# A nanobody against an ArsR/SmtB family transcription factor

The target was a metalloregulator ArsR/SmtB family transcription factor from Gordonibacter sp.

Target sequence: MTRLRNEGMIFRASVMQKALGEPQRMRIMKILGSSGKHTHNVSDIAKLLDISQAATTKHLRILHDAGFVTRERVDSNIFYSVDQAGLREYRQVLDCGFKAQTTPCANHYHCETCPQNSTCNTNFQWDY

Starting nanobody, numbered sequentially along the chain: EVQLVESGGGLVQAGGSLRLSCVASGITLSTSLNAWYRQPPGNERDWVATIWRRVPDYADSVKGRFTVSRDNAKNTLYLQMNSLEPEDTATYYCWDYKANIWGQGTLVTVSS

In silico complex, binder last:
């Protein structure tokens, strides 16, 4: 059970890092982070990045699926903005991940036989 | 009380389809990571699929046949199982990462 929590943290960390591990997606985050809500649609972002709307839509979908941007329809327009809760979770994931790596496991990560797997202190904690 | 309840299991012919549901109460699935596991008769519990936010992942043995999804308004996790085979026979469990709880399971039997 404790090993399952560790794998869940690994999966979430991997998803978030892959989403930000592309230069154009980081540029999108910079554009959206410097802008107000309801400022940028796909066409605006595509123009700022000098890439196609199709490529821009793919980047935004990846960011949205990972929880880094929000998507909101206002009348006939769809606007994107930074999801601040997603950024906070990303920072917490990194901090908890490195902290957990410095705490040795007394049961050699055989969580299925660990009597304390539901209360284990050596795994990642995602508590806010 | 925090609880996960699976349903949708049953007997199905090989090549058929089933959709499993996992309804959560006392916790919100959309803020957590959720997974499906299965336990074949006499065997260990095996990972099947995981979803976090909108990003799924699958065991190699089910890729292309199974789809995990979540309806946040209904606080329900789904597993769509297509092209079922006898080796898919197992008790299927849903799991919530944040609360670290399991459902009681739903039995799926795939006959030839």
């Amino acid at each position: 059970m404790t090993r399952l929590r560790n794998e869940g943290m690994i999966f979430r960390a991997s998803v978030m890092q892959k989403a930000l591990g592309e230069p154009q997606r980081m540029r999108i985050m910079k554009i959206l982070g410097s802008s107000g809500k309801h400022t940028h649609n796909v066409s605006d972002i595509a123009k700022l990045l000098d890439i196609s709307q199709a490529a821009t839509t793919k980047h935004l979908r990846i960011l949205h699926d990972a929880g880094f941007v929000t998507r909101e329809r206002v009348d006939s327009n769809i606007f994107y903005s930074v999801d601040q809760a997603g950024l906070r979770e990303y920072r917490q994931v990194l901090d908890c991940g490195f902290k957990a790596q410095t705490t040795p496991c007394a049961n050699h990560y055989h969580c299925e036989t660990c009597p304390q797997n539901s209360t284990c202190n050596t795994n990642f904690q995602w508590d806010y | 009380e925090v609880q996960l309840v699976e349903s949708g299991g049953g007997l199905v012919q090989a090549g058929g389809s089933l959709r499993l549901s996992c309804v959560a109460s006392g916790i919100t699935l959309s803020t957590s990571l959720n997974a499906w596991y299965r336990q074949p008769p006499g065997n260990e519990r095996d990972w099947v699929a995981t979803i976090w936010r909108r990003v799924p992942d699958y065991a190699d043995s089910v890729k292309g046949r199974f789809t995990v999804s979540r309806d946040n308004a209904k606080n329900t996790l789904y597993l769509q199982m297509n092209s079922l085979e006898p080796e898919d026979t197992a008790t299927y469990y849903c799991w919530d990462y944040k609360a670290n709880i399991w459902g009681q399971g739903t039995l799926v039997t795939v006959s030839s």

All structures and binding outcomes described here were computed rather than measured.

## CDR1 and CDR2 against the target's helices

Round 1 tested W52R, which was predicted to diminish binding sharply. In the starting design, W52 of CDR2 lay against target F11, R12, V15, M16 and E89. With arginine there, the nanobody could not be placed reliably. A flexible, charged side chain probably suited this largely nonpolar patch poorly, especially beside the target's own positive R12.

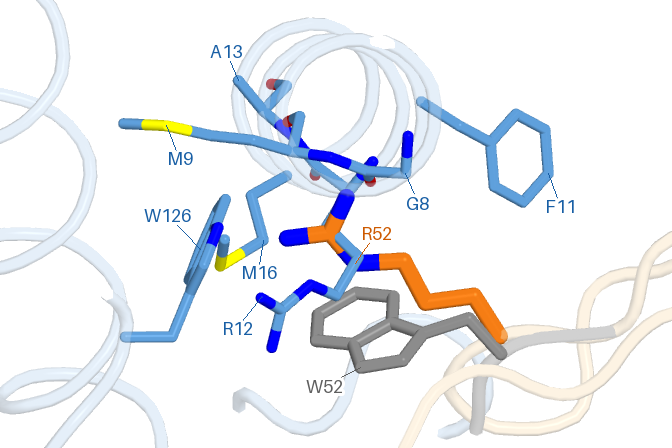
W52R, laid onto the earlier design's pose near target F11, R12 and M16, with the old side chain in gray, the new one in orange and target residues in blue. The close-ups each come from a single predicted structure, whose polar contacts are dashed; the description keeps to bonds found in a majority of the models.

In round 2, L33W sent computed binding far down. The CDR1 leucine had nestled against target G8, F11 and R12, whereas the tryptophan variant had no dependable pose. Glycine's lack of a side chain lets a partner come close to a helix, and the bulky indole may not have fitted the space that leucine occupied.

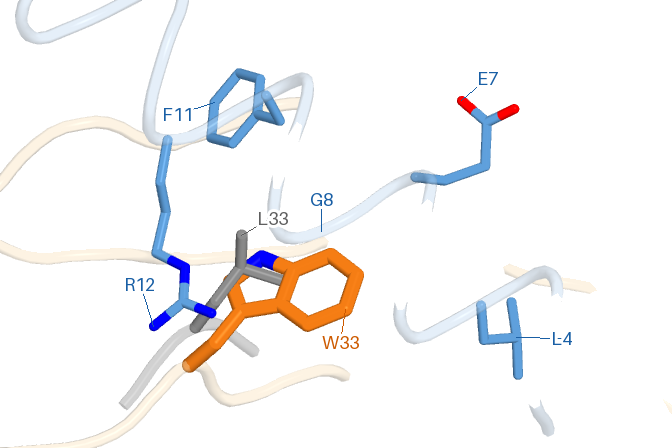
L33W beside target G8, F11 and R12.

Round 3 introduced D57W, and the variant was expected to be a much weaker binder. D57 in CDR2 had rested against target F11. Tryptophan might in principle stack on that ring, but no convincing complex emerged, suggesting that the position could not accommodate so large a nonpolar group.

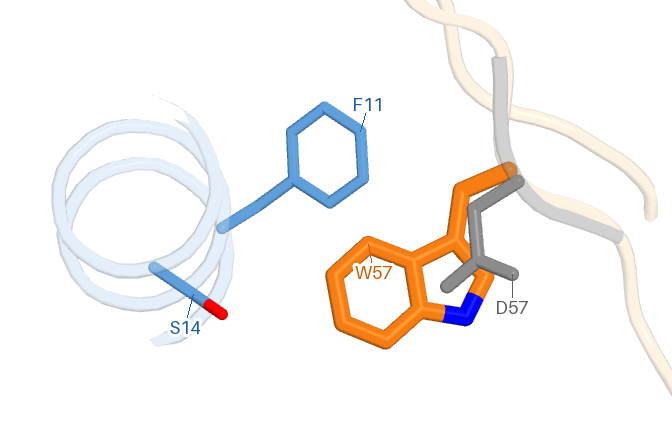
D57W near target F11 and S14.

R54M, in round 4, was predicted to be deleterious. R54 of CDR2 had packed against target H64 and D65, with a hydrogen bond to H64 and a backbone-to-backbone hydrogen bond with D65. Methionine kept only the packing on D65. It offers length without arginine's hydrogen-bond donors or charge, which probably made it a poorer match for this polar site. The starting design remained the running best.

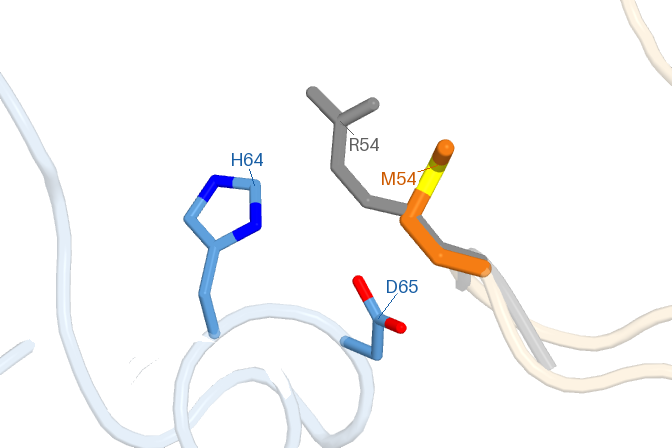
R54M next to target H64 and D65.

## The surface around target L4 and F11

Round 5 moved to CDR3 with W95G, and computed binding went down. W95 had packed against target L4, while glycine made no lasting contact and the nanobody shifted. Binder L33 and K98 now touched target Y128, and Y37 formed a hydrogen bond to target R3. However, Y37 left L4, and binder Y97 lost its packing and its backbone's hydrogen bond to target R5. The large ring had probably helped support the original arrangement.

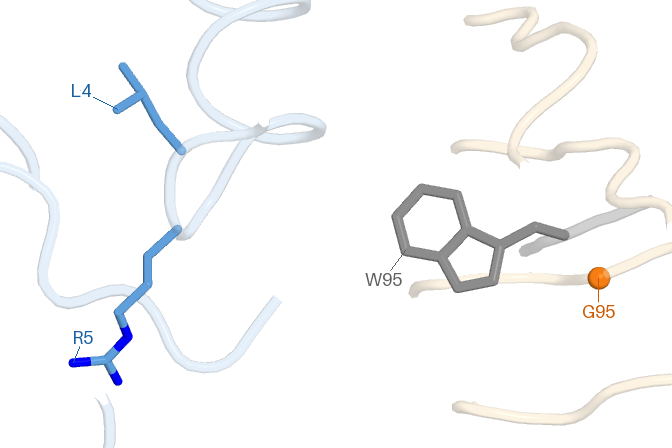
W95G near target L4 and R5.

The conservative mutation D57E was predicted to be neutral in round 6. Glutamate touched target F11 as aspartate had, although framework Y37 lost contact with target L4. An extra methylene seemed tolerable with the acidic group retained, but it brought no advantage and was not carried forward.

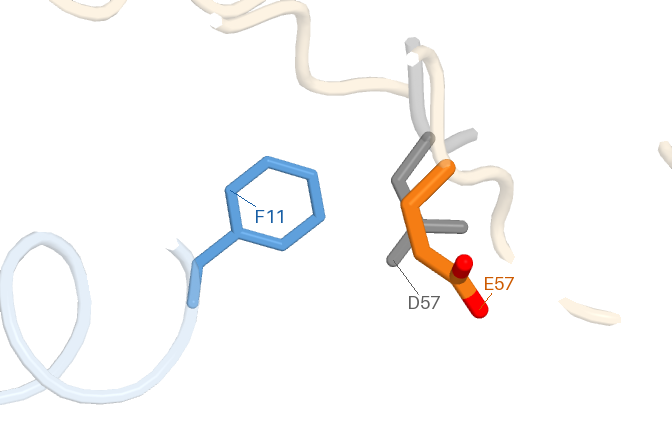
D57E beside target F11.

Round 7 tried T50Y, which was predicted to boost binding. Both the old threonine and the new tyrosine in CDR2 packed against target F11, and elsewhere binder Y97 gave up its hydrogen bond to target R12. The gain therefore came without a new partner. A plausible explanation is that a broad aromatic ring covered F11 better than a short, branched side chain could. The T50Y variant became the running best.

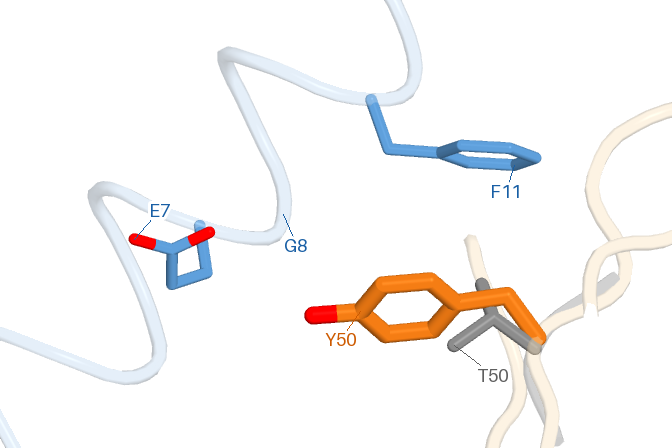
T50Y with target E7, G8 and F11.

In round 8, Y97P was predicted to be highly deleterious. Y97 of CDR3 had packed against target R5 and G8, hydrogen bonding to R5 through its own backbone and to the R5 backbone through its side chain. The proline variant yielded no trustworthy pose. Proline removes the aromatic ring, the hydroxyl and the backbone NH while also constraining the loop, and any of these changes could have contributed.

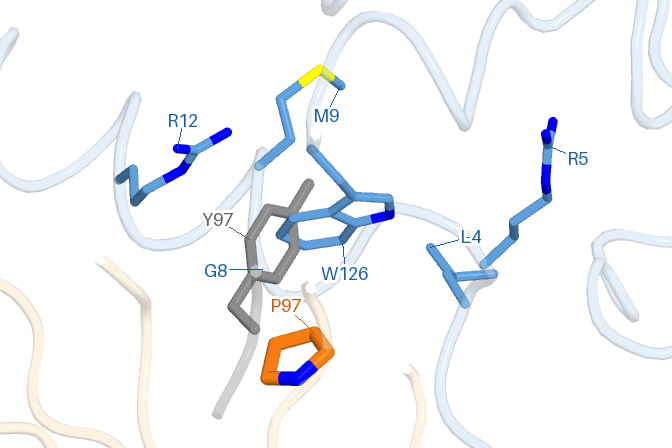
Y97P near target L4, R5, G8 and R12.

With W52A in round 9, computed binding fell steeply. Alanine still touched target F11 and R12 but could not reach V15, M16 or E89 as tryptophan had. The losses spread: binder L33 came away from F11, and Y97 lost its packing on G8 and its hydrogen bond to the R5 backbone. Taken with the arginine result, this suggested that position 52 needed a sizeable hydrophobic surface.

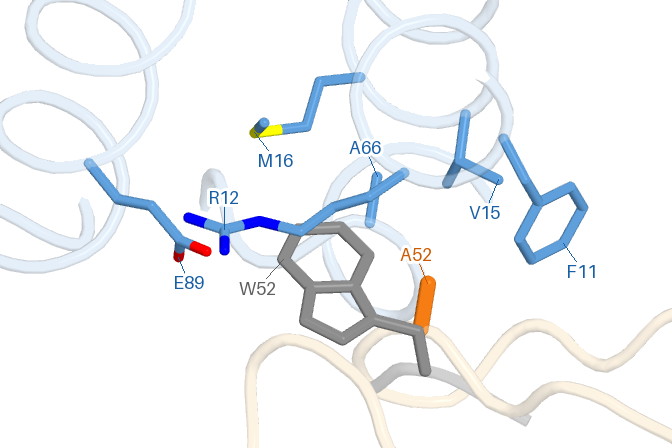
W52A facing target F11, R12, V15, M16 and E89.

Round 10 made L33F, giving what was expected to be a far weaker binder. Leucine's contacts with target G8, F11 and R12 gave way to an uncertain pose. Phenylalanine is smaller than tryptophan and thoroughly hydrophobic, so the shared outcome pointed to shape: a rigid, flat ring apparently did not fit where the branched leucine did.

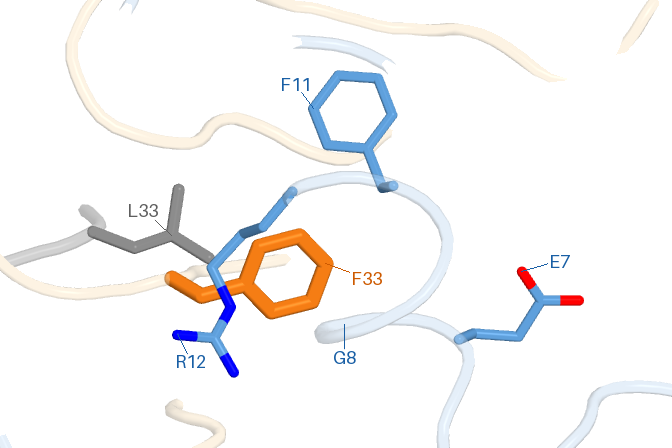
L33F beside target G8, F11 and R12.

W95V was predicted to diminish binding in round 11. Valine preserved the contact that tryptophan had made with target L4, yet binder Y97 lost its hydrogen bond to the target R5 backbone. Glycine had also disturbed Y97, so small residues at position 95 may have given the neighboring part of CDR3 too little support. The running best still carried only T50Y.

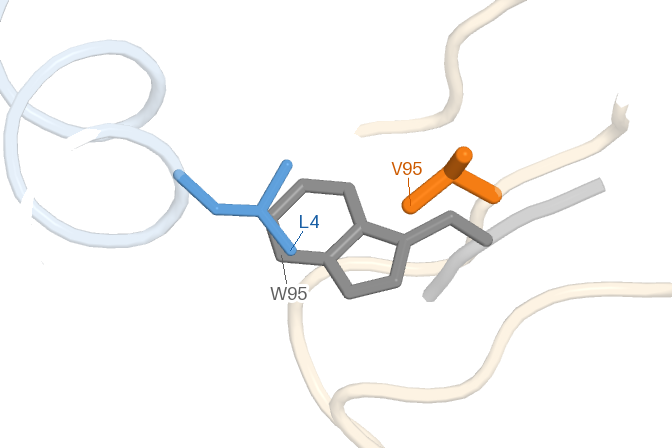
W95V next to target L4.

## The target's N-terminal stretch and the patch around V15

Round 12 lengthened a CDR3 side chain with N100Q, and computed binding dropped. Asparagine had only grazed target R5 in the running best. Glutamine brushed both M1 and R5, and binder Y97 gained packing against target R12. These contacts did not account for the decline.

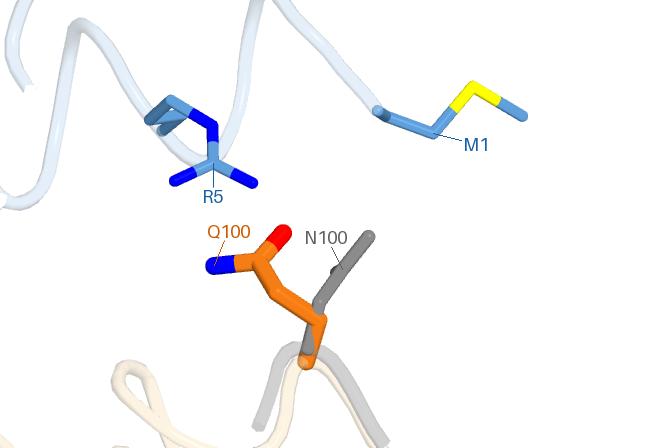
N100Q near target M1 and R5.

In round 13, D57V was predicted to be deleterious. Valine maintained aspartate's contact with target F11, but nearby binder R54 lost a hydrogen bond to the backbone of target H64. Since glutamate was tolerated while valine and tryptophan were not, an acidic or at least polar residue here may have helped hold CDR2 in shape. Lying next to a phenylalanine did not make this a hydrophobic position.

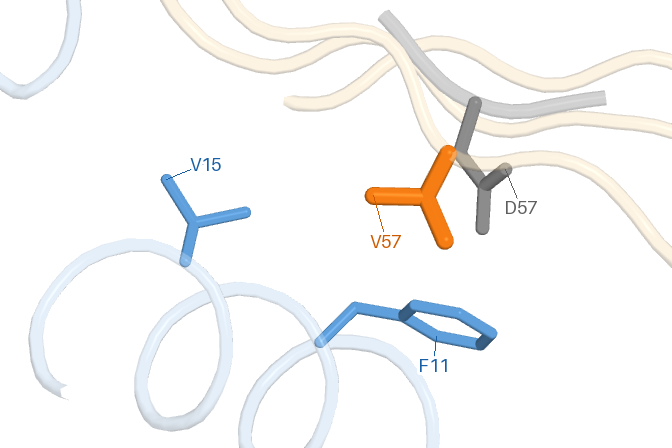
D57V beside target F11 and V15.

Round 14 brought W52F, and computed binding went up. Phenylalanine reached the same target residues as tryptophan: F11, R12, V15, M16 and E89. Binder Y97 regained its hydrogen bond to R12 and packed against it, while losing its bond to the R5 backbone. Unlike alanine or arginine, phenylalanine kept an aromatic face on this patch, and its more compact ring may have seated more comfortably than the indole. W52F joined T50Y in the running best.

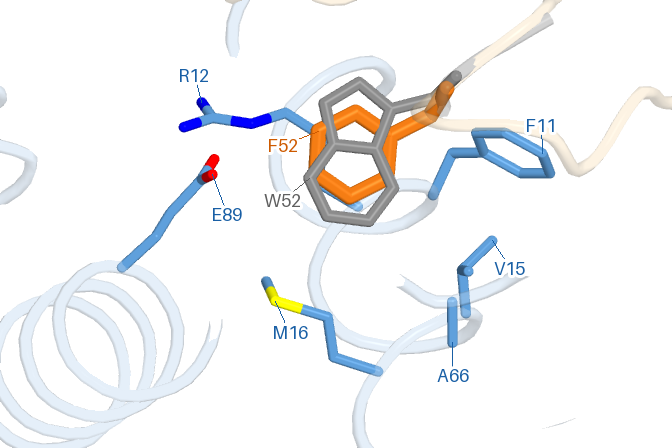
W52F facing target F11, R12, V15, M16 and E89.

N100V, tested in round 15, was predicted to be neutral. Asparagine had been making only glancing contact with target M1, L4 and R5. Valine packed more firmly against M1 and R5, and binder Y97 picked up target M9. Closer contact at this probably flexible end of the target evidently counted for little, and N100 was retained.

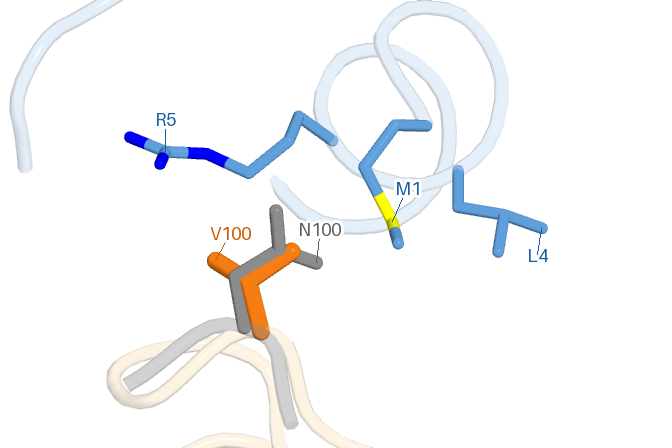
N100V with target M1, L4 and R5.

## CDR3 and CDR1 between target R5 and Y128

Round 16 examined K98N, which left computed binding essentially unchanged. The CDR3 lysine had no persistent partner on the target, and asparagine merely brushed R5, while binder Y97 again gained contact with M9. With little interaction to lose or gain, the position seemed indifferent to this exchange of a charged side chain for a neutral one. The running best kept K98.

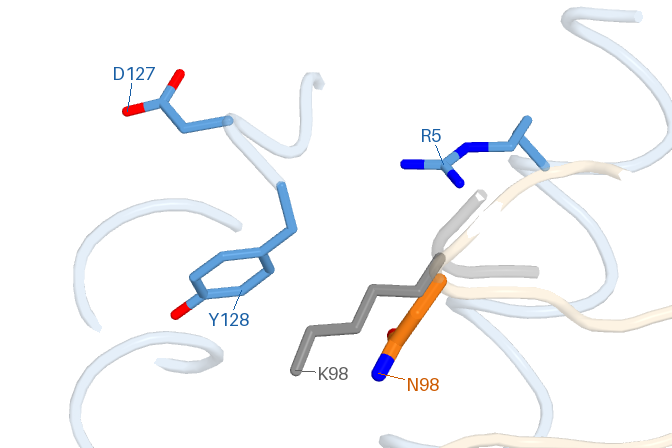
K98N near target R5, D127 and Y128.

In round 17, W95F was predicted to be beneficial. Tryptophan had packed against target L4, whereas phenylalanine only skimmed R5, so the explanation probably lay elsewhere. Binder Y50 gained packing on target G8 and a hydrogen bond to its backbone, and the backbone of L33 formed a hydrogen bond to target Y128. Both L33 and Y97 lost their contacts with R12. Phenylalanine may have retained the support that glycine and valine lacked while leaving room for the interface to settle. W95F was added to the running best.

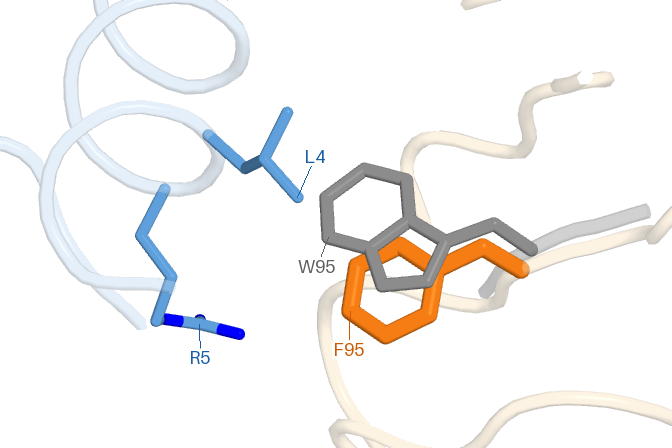
W95F near target L4 and R5.

Round 18 tested L33G, and the variant was expected to be a much weaker binder. Leucine had packed against target G8 and F11, with its backbone bonded to Y128. Glycine held no stable contact, and the pose moved. Binder Y97 picked up target E7 and F11, but Y37 left L4, Y50 lost its packing on G8, and F52 no longer reached E89. Together with the aromatic substitutions, this implied a space that needed filling by a side chain of about leucine's size and shape.

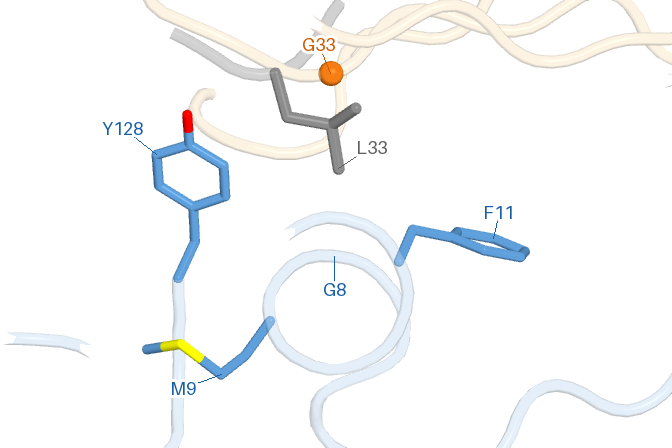
L33G beside target G8, F11 and Y128.

## What the predictions favor at this interface

The best design overall came from round 17. It combined T50Y, W52F and W95F and was expected to be a much stronger binder than the starting nanobody, with a confidently modelled interface.

Its sequence: EVQLVESGGGLVQAGGSLRLSCVASGITLSTSLNAWYRQPPGNERDWVAYIFRRVPDYADSVKGRFTVSRDNAKNTLYLQMNSLEPEDTATYYCFDYKANIWGQGTLVTVSS

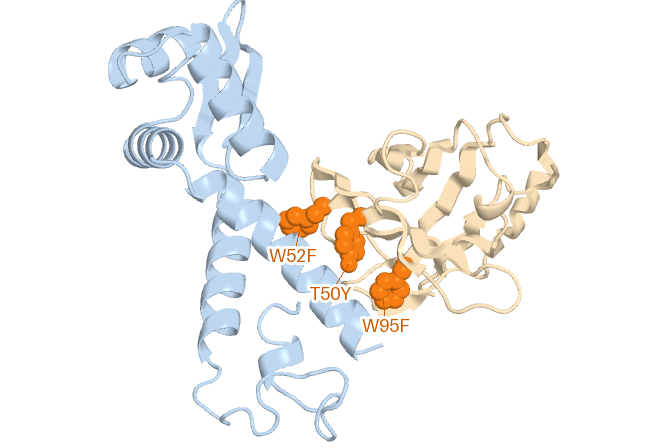
The whole final complex, with the target in pale blue, the binder in pale orange and the side chains that differ from the start as orange spheres.

The predictions favored closely fitted hydrophobic side chains along the target helix bearing G8, F11, R12, V15 and M16. On the binder, that meant leucine at 33, tyrosine at 50 to cover F11 and bond to the G8 backbone, and an aromatic ring at 52, preferably phenylalanine.

Near target L4 and R5, they favored keeping binder Y97 for its packing and hydrogen bonds, along with phenylalanine at 95, seemingly in a supporting role. Framework Y37 and W102 also covered L4, though neither was varied. On the polar side, binder R54 suited target H64 and D65, and position 57 did best with an acidic residue. Binder R53 formed a salt bridge with target E89 but was likewise untested. Changes at 98 and 100 offered no predicted gain.

The changes to avoid were aromatic rings or glycine at 33, arginine or alanine at 52, methionine at 54, hydrophobic residues at 57, small residues at 95, proline at 97 and glutamine at 100. Across the interface, predicted binding appeared to depend more on how well each side chain fitted than on its bulk or on simply touching more of the target.